# Designing a nanobody against a bacterial PIN domain-containing protein

Target sequence: MSSAPPCSAHRPGRPLVLGVASRRRPGLSTDSGPVTLLLDTHFLIWLALGSKRLAEFHWLDRHRQWGVSTVSFLEIQSLAEIGRISVRNPEFTRAVMEDPRFSVDDIPLVTLIRHALGLEWTRDPFDRMLVAHSTARRLPLCTTDRSIRAHHRLVATE

Starting nanobody, numbered sequentially along the chain: QVQLQESGGGLVQAGGSLRVSCAASGRTLSGYATAWFRQAPGKEREFLAAMSSYGFIEYGDSVRGRFTISRDYAKNSVDLQLDGLRPEDTAVYYCAAVRRPFDVSSENSYDYWGQGTQVTVSS

Modelled complex:
Amino acid sequence: MSSAPPCSAHRPGRPLVLGVASRRRPGLSTDSGPVTLLLDTHFLIWLALGSKRLAEFHWLDRHRQWGVSTVSFLEIQSLAEIGRISVRNPEFTRAVMEDPRFSVDDIPLVTLIRHALGLEWTRDPFDRMLVAHSTARRLPLCTTDRSIRAHHRLVATE
Amino acid sequence: QVQLQESGGGLVQAGGSLRVSCAASGRTLSGYATAWFRQAPGKEREFLAAMSSYGFIEYGDSVRGRFTISRDYAKNSVDLQLDGLRPEDTAVYYCAAVRRPFDVSSENSYDYWGQGTQVTVSS
């Protein structure tokens, strides 16, 4: 039971897996199930840090994998550059991509832009792109942002 | 399974600097969140700094801007640079580690602890 066709598991139809027979350490439980939510950037930061703010969101542990937009990697670097957070990149990005609890979704940019064009209720390009990602994949967006929760229908609640 | 040993404590004058180091043995610190705490006599243990296994860094409010956490992967250590020391920084400094904390600033998140190193700041 292990892993993730990256995409290039070996056989179509049943879960294929990655790469090298043994190349995956026997990890024990690298099971990847379907992704059931998309994290906003703050939840990604909180999960990666181990923030006490997660105490209100114990339900996150019920999801086998947490979806991550590549938009959040750029937002995190931007926040680090203006001094709002401290992080080591590219080490952070690599660690998230290698952790089986996270599922980084490399959705085509043209698809994100197509969904983002109509989101006139926000001027924050990162929020627009995250909401667009949630819409395009039909994944509830995990966020505490009040503007997003007021305007976006697909918000994770549990 | 991982064992932690602090070093680098000592006596320093107010305004001075000191570097404390935490060497790990038994396992690499790769994949571990690591943190520094301190405890002065008669006080509760205080969170100083942490580095998550993903490379995020968090500082306690009392030391932000004065202390700097870093990791030396070749030496398998986590270090804390103490700058601008004041007499109230006098304490035993403890290093801690865990694979996945539920609250990086809570001492209860950490499974592995060193025995501590004394830092004394004279006025």

The structures and binding outcomes described here all come from computational prediction, not from measurement.

## The CDR2 and CDR3 contacts

What do Ser52→Tyr and Arg100→Lys do to the starting nanobody, our first reference? The mutant is predicted to bind more weakly. In the reference, CDR2's Ser52 hydrogen-bonds to the backbone of target Ala48 and touches Leu49, while CDR3's Arg100 forms a salt bridge with target Asp99. Tyrosine may be too bulky so near a backbone, and lysine keeps the charge but offers fewer hydrogen bonds. The mutant cannot be placed reliably on the target, so these are inferences.

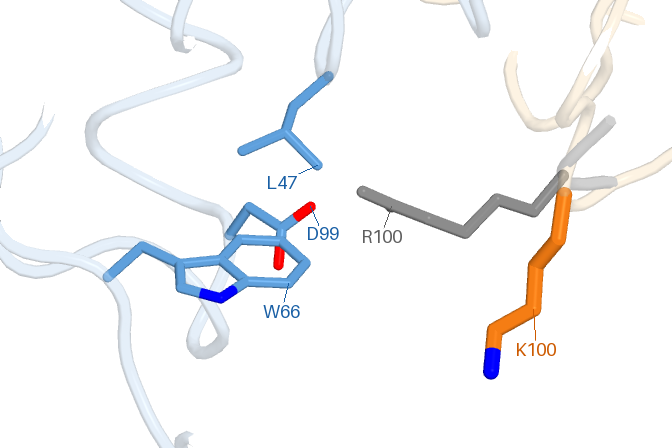
Arg100→Lys laid onto the reference pose near target Leu47, Trp66 and Asp99, with the old side chain gray, the new one orange and target residues blue. Dashes in these pictures mark polar contacts in a single prediction; only those that persist from model to model count as bonds in the text.

How does the nanobody fare with Pro101→Ile and Asp103→Glu in CDR3? Predicted binding is reduced, with no dependable pose. Pro101 only grazes target Leu49 and Gly50, and Asp103 rests against target Lys52. Glutamate preserves the charge, so these light contacts explain little; losing proline's rigidity might loosen the loop.

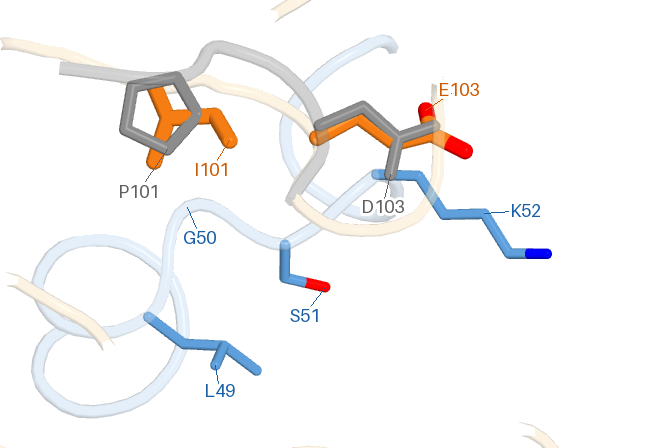
Pro101→Ile and Asp103→Glu laid onto the reference pose beside target Leu49, Gly50, Ser51 and Lys52.

What if CDR2 takes Ser52→Val and Glu58→Gln? The pair is expected to hurt, and the binding position becomes uncertain. Valine has no side-chain group that could replace serine's hydrogen bond to target Ala48. Glu58 merely brushes target Leu49, making position 52 the likelier cause, though the changes are not separated.

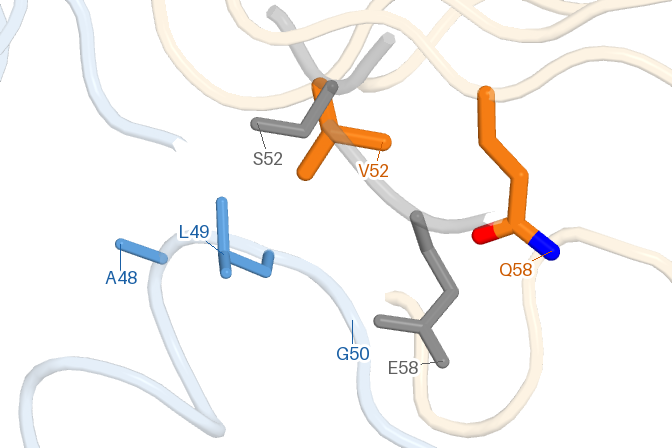
Ser52→Val and Glu58→Gln with target Ala48, Leu49 and Gly50.

And Tyr54→Val with Phe56→Val, also in CDR2? The modelled interaction gets weaker. Tyr54 lies against target Ala48, Phe92, Ala95, Val96, Asp99 and Phe102, and hydrogen-bonds to Asp99. Phe56 covers target Ile45, Ala48, Leu49, Ile76, Ile85, Val87 and Phe92. Two short valines probably leave much of this hydrophobic surface unfilled, and no convincing pose emerges.

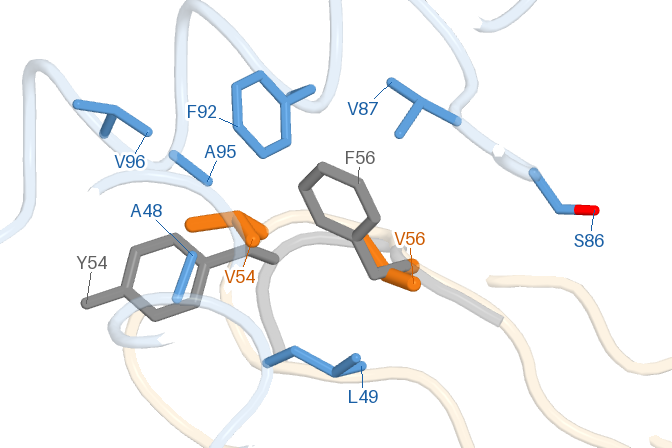
Tyr54→Val and Phe56→Val among target Ala48, Leu49, Val87, Phe92, Ala95 and Val96.

What follows from Ser52→Asn in CDR2 and Ser105→Thr in CDR3? This mutant is predicted to bind more tightly and becomes the reference. Asn52 retains the hydrogen bond to the backbone of target Ala48, suggesting that a compact polar group suits the spot. Ser105 only skims target Lys52, and Thr105 makes no lasting contact.

The nanobody also shifts. Its Ile57 now meets target Arg88 and its framework Tyr73 meets Glu91, while its Phe56, Asp103 and Val104 stop packing against Ile76, Lys52 and Leu49, respectively. The gain may lie in this new seating, and neither change can be credited alone.

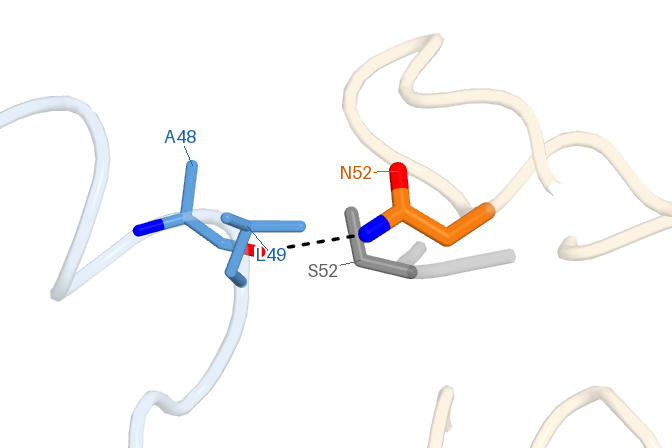
Ser52→Asn beside target Ala48 and Leu49.

## The hydrophobic patch around target Phe92

What is the effect of Ala33→Leu in CDR1 together with Phe56→Leu? Predicted binding falls sharply, leaving no trustworthy pose. Ala33 has no stable target contact, whereas Phe56 sits among target Ile45, Ala48, Leu49, Ile85, Val87 and Phe92. Leucine could cover less of that patch, or extra bulk at 33 could disturb the nanobody's own loops.

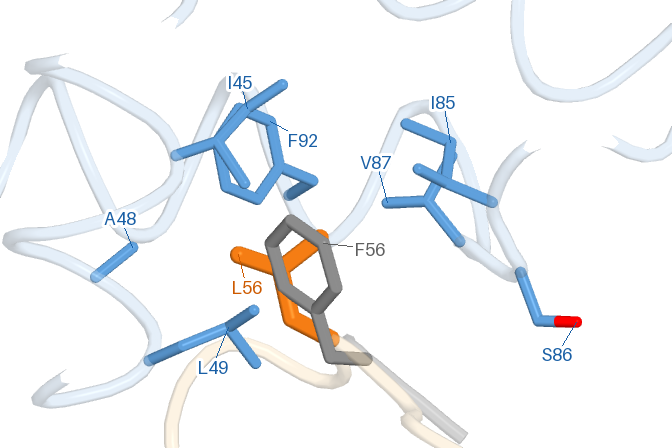
Phe56→Leu among target Ile45, Ala48, Leu49, Ile85, Val87 and Phe92.

How about Ser30→Thr in CDR1 and Tyr54→Asn? The modelled interaction gets much weaker, and its geometry is unresolved. Ser30 hydrogen-bonds to target Glu98, which threonine could in principle still do. The more drastic change is at 54, where asparagine probably cannot both fill the space beside target Phe92 and Val96 and reach Asp99.

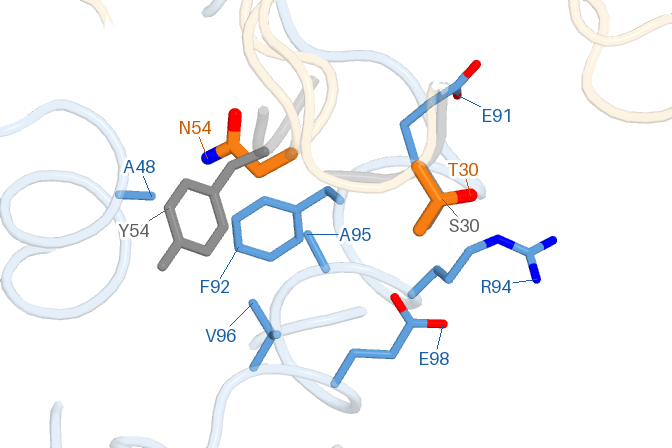
Tyr54→Asn and Ser30→Thr laid onto the reference pose near target Ala48, Phe92, Ala95, Val96 and Glu98.

What happens when Thr28→Pro in CDR1 accompanies Phe56→Leu? The mutant is predicted to bind far more weakly and finds no reliable placement. Thr28 makes no persistent target contact, so the obvious difference at the interface is the loss of Phe56's ring from the patch. An effect of proline on loop shape cannot be excluded here.

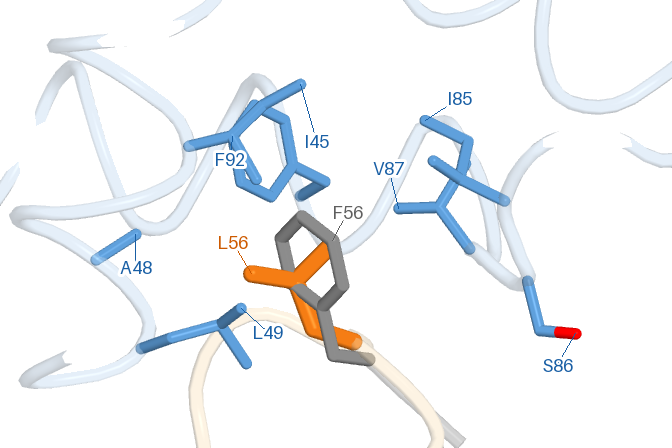
Phe56→Leu facing target Ile45, Ala48, Leu49, Val87 and Phe92.

Where do Tyr54→Asn and Phe56→Trp lead? They are predicted to diminish binding greatly. Asparagine again removes the ring that lies against target Phe92, Ala95 and Val96, while tryptophan may be too wide for the space between Leu49 and Val87. Without a credible pose, the two effects cannot be told apart.

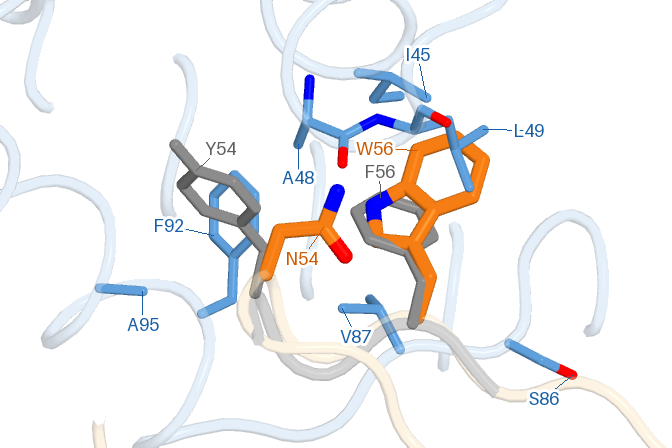
Phe56→Trp and Tyr54→Asn laid onto the reference pose near target Ala48, Leu49, Val87, Phe92 and Ala95.

What about Tyr54→Arg with Phe56→Val? Predicted binding is much reduced, again without a settled pose. Arginine could in principle pair with target Asp99, but it would bring a charge into the largely nonpolar site that Tyr54 fills. Valine probably reaches too little of Phe56's patch.

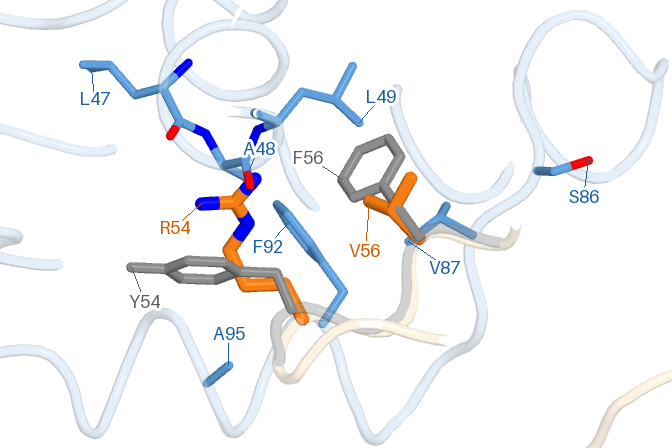
Tyr54→Arg and Phe56→Val laid onto the reference pose near target Ala48, Leu49, Val87, Phe92 and Ala95.

How does Phe56→Leu behave alongside Pro101→Ala? This combination is expected to hurt badly, and the complex is poorly defined. The nanobody's Pro101 has no consistent target contact in this reference, though it may stiffen CDR3. Each mutant with Leu56 so far has lost ground, which suggests that the smaller side chain is not enough in these surroundings.

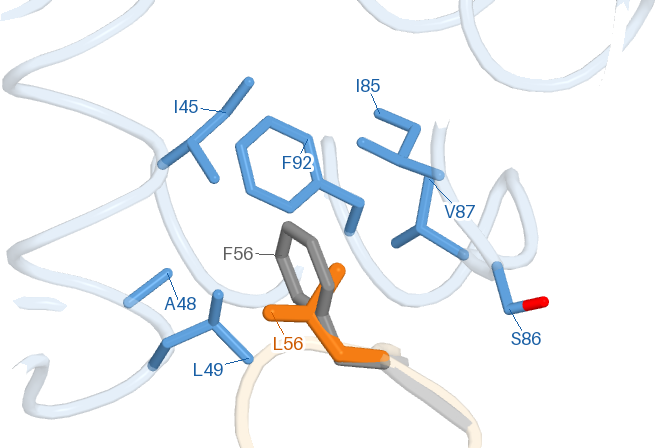
Phe56→Leu laid onto the reference pose among target Ile45, Ala48, Leu49, Val87 and Phe92.

## CDR2 beside the target's strand

What do the adjacent changes Gly55→Ala and Phe56→Leu produce? They are predicted to boost binding, and the mutant becomes the reference. Ala55 keeps glycine's backbone hydrogen bond to Arg88 in the target's strand and adds packing against Arg88 and Glu91. In a shifted pose, Leu56 holds target Ala48, Leu49, Val87 and Phe92 but lets go of Ile45 and Ile85.

Since Leu56 fares poorly with other partners, Ala55 appears to make the difference, perhaps by seating the loop so that leucine fits. Alanine is not tried alone, so whether leucine itself contributes remains open.

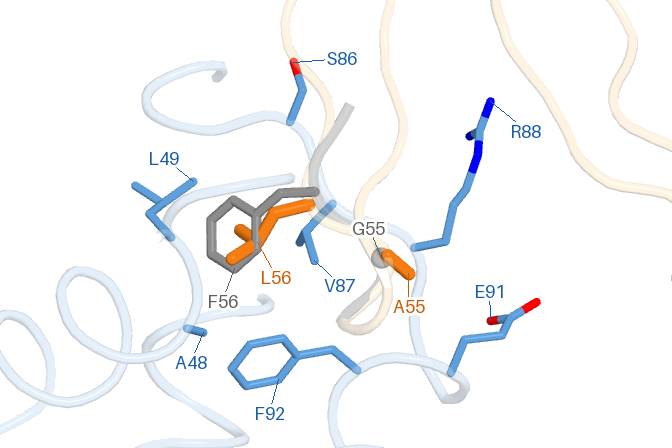
Gly55→Ala and Phe56→Leu with target Ala48, Leu49, Val87, Arg88, Glu91 and Phe92.

What comes of Tyr54→Phe and Leu56→Tyr? The modelled interaction becomes far weaker and loses its defined pose. Phenylalanine keeps the ring at 54 but lacks the hydroxyl that bonds to target Asp99. Tyrosine at 56 brings bulk and a hydroxyl into Leu56's nonpolar site. Either could be costly.

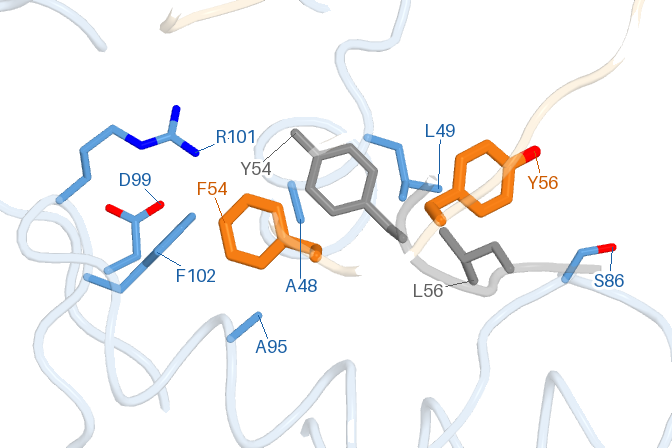
Tyr54→Phe and Leu56→Tyr near target Ala48, Leu49, Ala95, Asp99, Arg101 and Phe102.

How do Tyr54→Ser and Tyr59→His compare with the reference? Predicted binding drops steeply, with no firm placement. Tyr59 has only a glancing contact with target Ser86, so position 54 is the stronger suspect. Serine has a hydroxyl, but no ring to pack against target Phe92 or carry that hydroxyl out to Asp99.

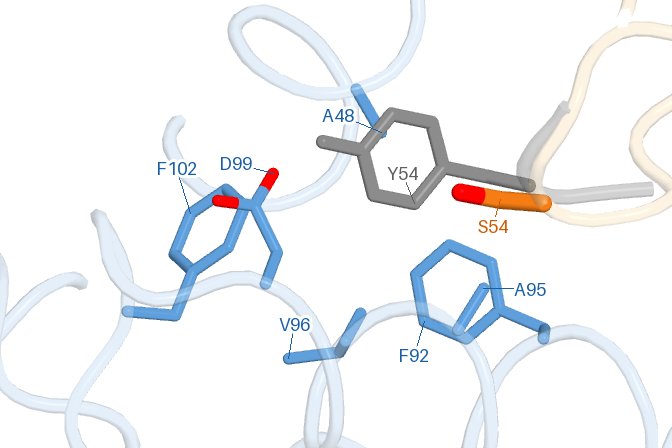
Tyr54→Ser laid onto the reference pose among target Ala48, Phe92, Ala95, Val96, Asp99 and Phe102.

And if the changes are Tyr54→Met and Ala55→Ser? The mutant is predicted to bind much more weakly, in no clear orientation. Methionine is hydrophobic, but it is flexible and cannot donate tyrosine's hydrogen bond to target Asp99. Serine adds a polar group where Ala55's methyl nestles against target Arg88 and Glu91, which may also matter.

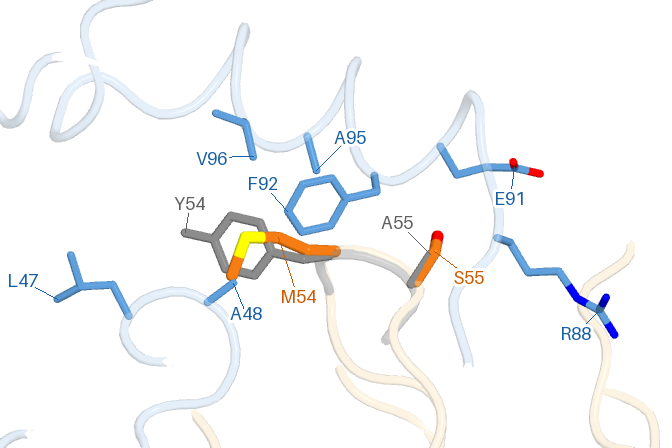
Tyr54→Met and Ala55→Ser laid onto the reference pose near target Ala48, Arg88, Glu91, Phe92 and Val96.

## CDR1 and CDR2 along the target's helix

What results from Thr28→Pro and Gly31→Lys in CDR1? Predicted binding is improved, and both changes pass into the reference. Gly31 has no regular target contact, but Lys31 forms a salt bridge with Glu98 on the target's helix as the pose shifts. That charge pair is the likeliest source of the gain. Pro28, like threonine, makes no lasting contact, though it might help shape the loop.

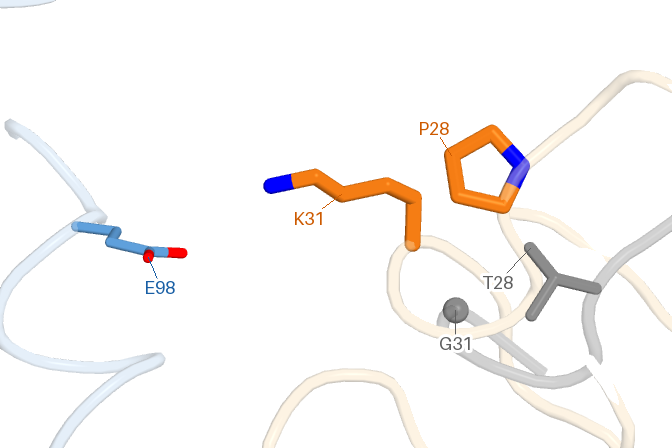
Gly31→Lys and Thr28→Pro with target Glu98.

What do Ser53→Lys and Tyr54→Arg do in CDR2? They are predicted to diminish binding severely, leaving the pose in doubt. Ser53 only just reaches target Ala95, while Tyr54 keeps its broad packing and now hydrogen-bonds to both Asp99 and Arg101 of the target. Arginine would probably pack less well there and could be repelled by Arg101; lysine adds more positive charge next door.

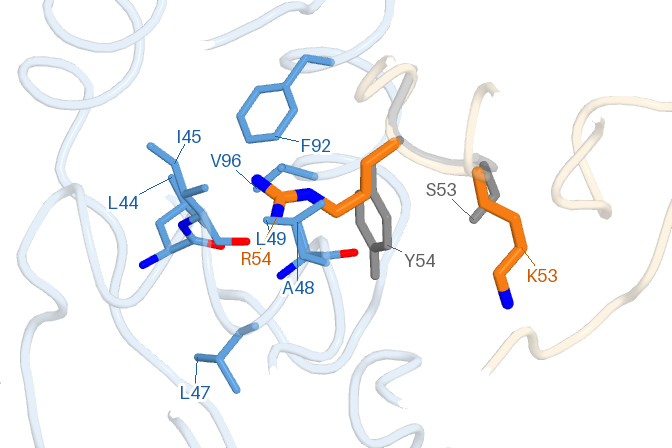
Ser53→Lys and Tyr54→Arg laid onto the reference pose near target Ile45, Ala48, Leu49, Phe92 and Val96.

## The interface as a whole

The best design carries Thr28→Pro, Gly31→Lys, Ser52→Asn, Gly55→Ala, Phe56→Leu and Ser105→Thr. It is predicted to bind far more tightly than the starting nanobody, although its modelled interface is only moderately certain.

Final sequence: QVQLQESGGGLVQAGGSLRVSCAASGRPLSKYATAWFRQAPGKEREFLAAMNSYALIEYGDSVRGRFTISRDYAKNSVDLQLDGLRPEDTAVYYCAAVRRPFDVTSENSYDYWGQGTQVTVSS

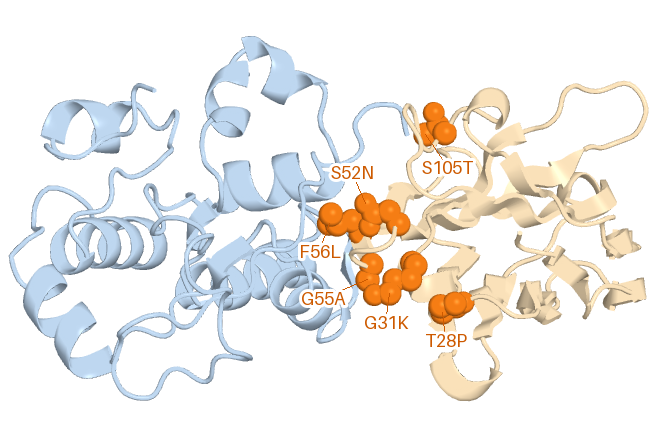
The whole final complex, with the target pale blue, the nanobody pale orange and side chains that differ from the start as orange spheres.

The predictions favor a binder that grips this target mainly through CDR2. Tyrosine at 54 packs against target Ala48, Phe92, Ala95, Val96 and Phe102 while hydrogen-bonding to Asp99 and Arg101. Every mutant replacing it does worse, though each also carries a second change. Position 56 calls for a medium to large hydrophobic side chain against target Ala48, Leu49, Val87 and Phe92: phenylalanine, or leucine when paired with Ala55.

Around this core, the models favor a compact hydrogen-bond donor such as asparagine at 52 for the backbone of target Ala48. Ala55 and Ile57 bond backbone to backbone with target Arg88 and Ser86, and Ala55 and framework Tyr73 pack against target Glu91. At the edge, lysine at 31 complements target Glu98.

On this paired evidence, the predictions argue against bulky or nonpolar residues at 52, any replacement of Tyr54, and valine, tryptophan or tyrosine at 56, as well as leucine there while 55 is still glycine.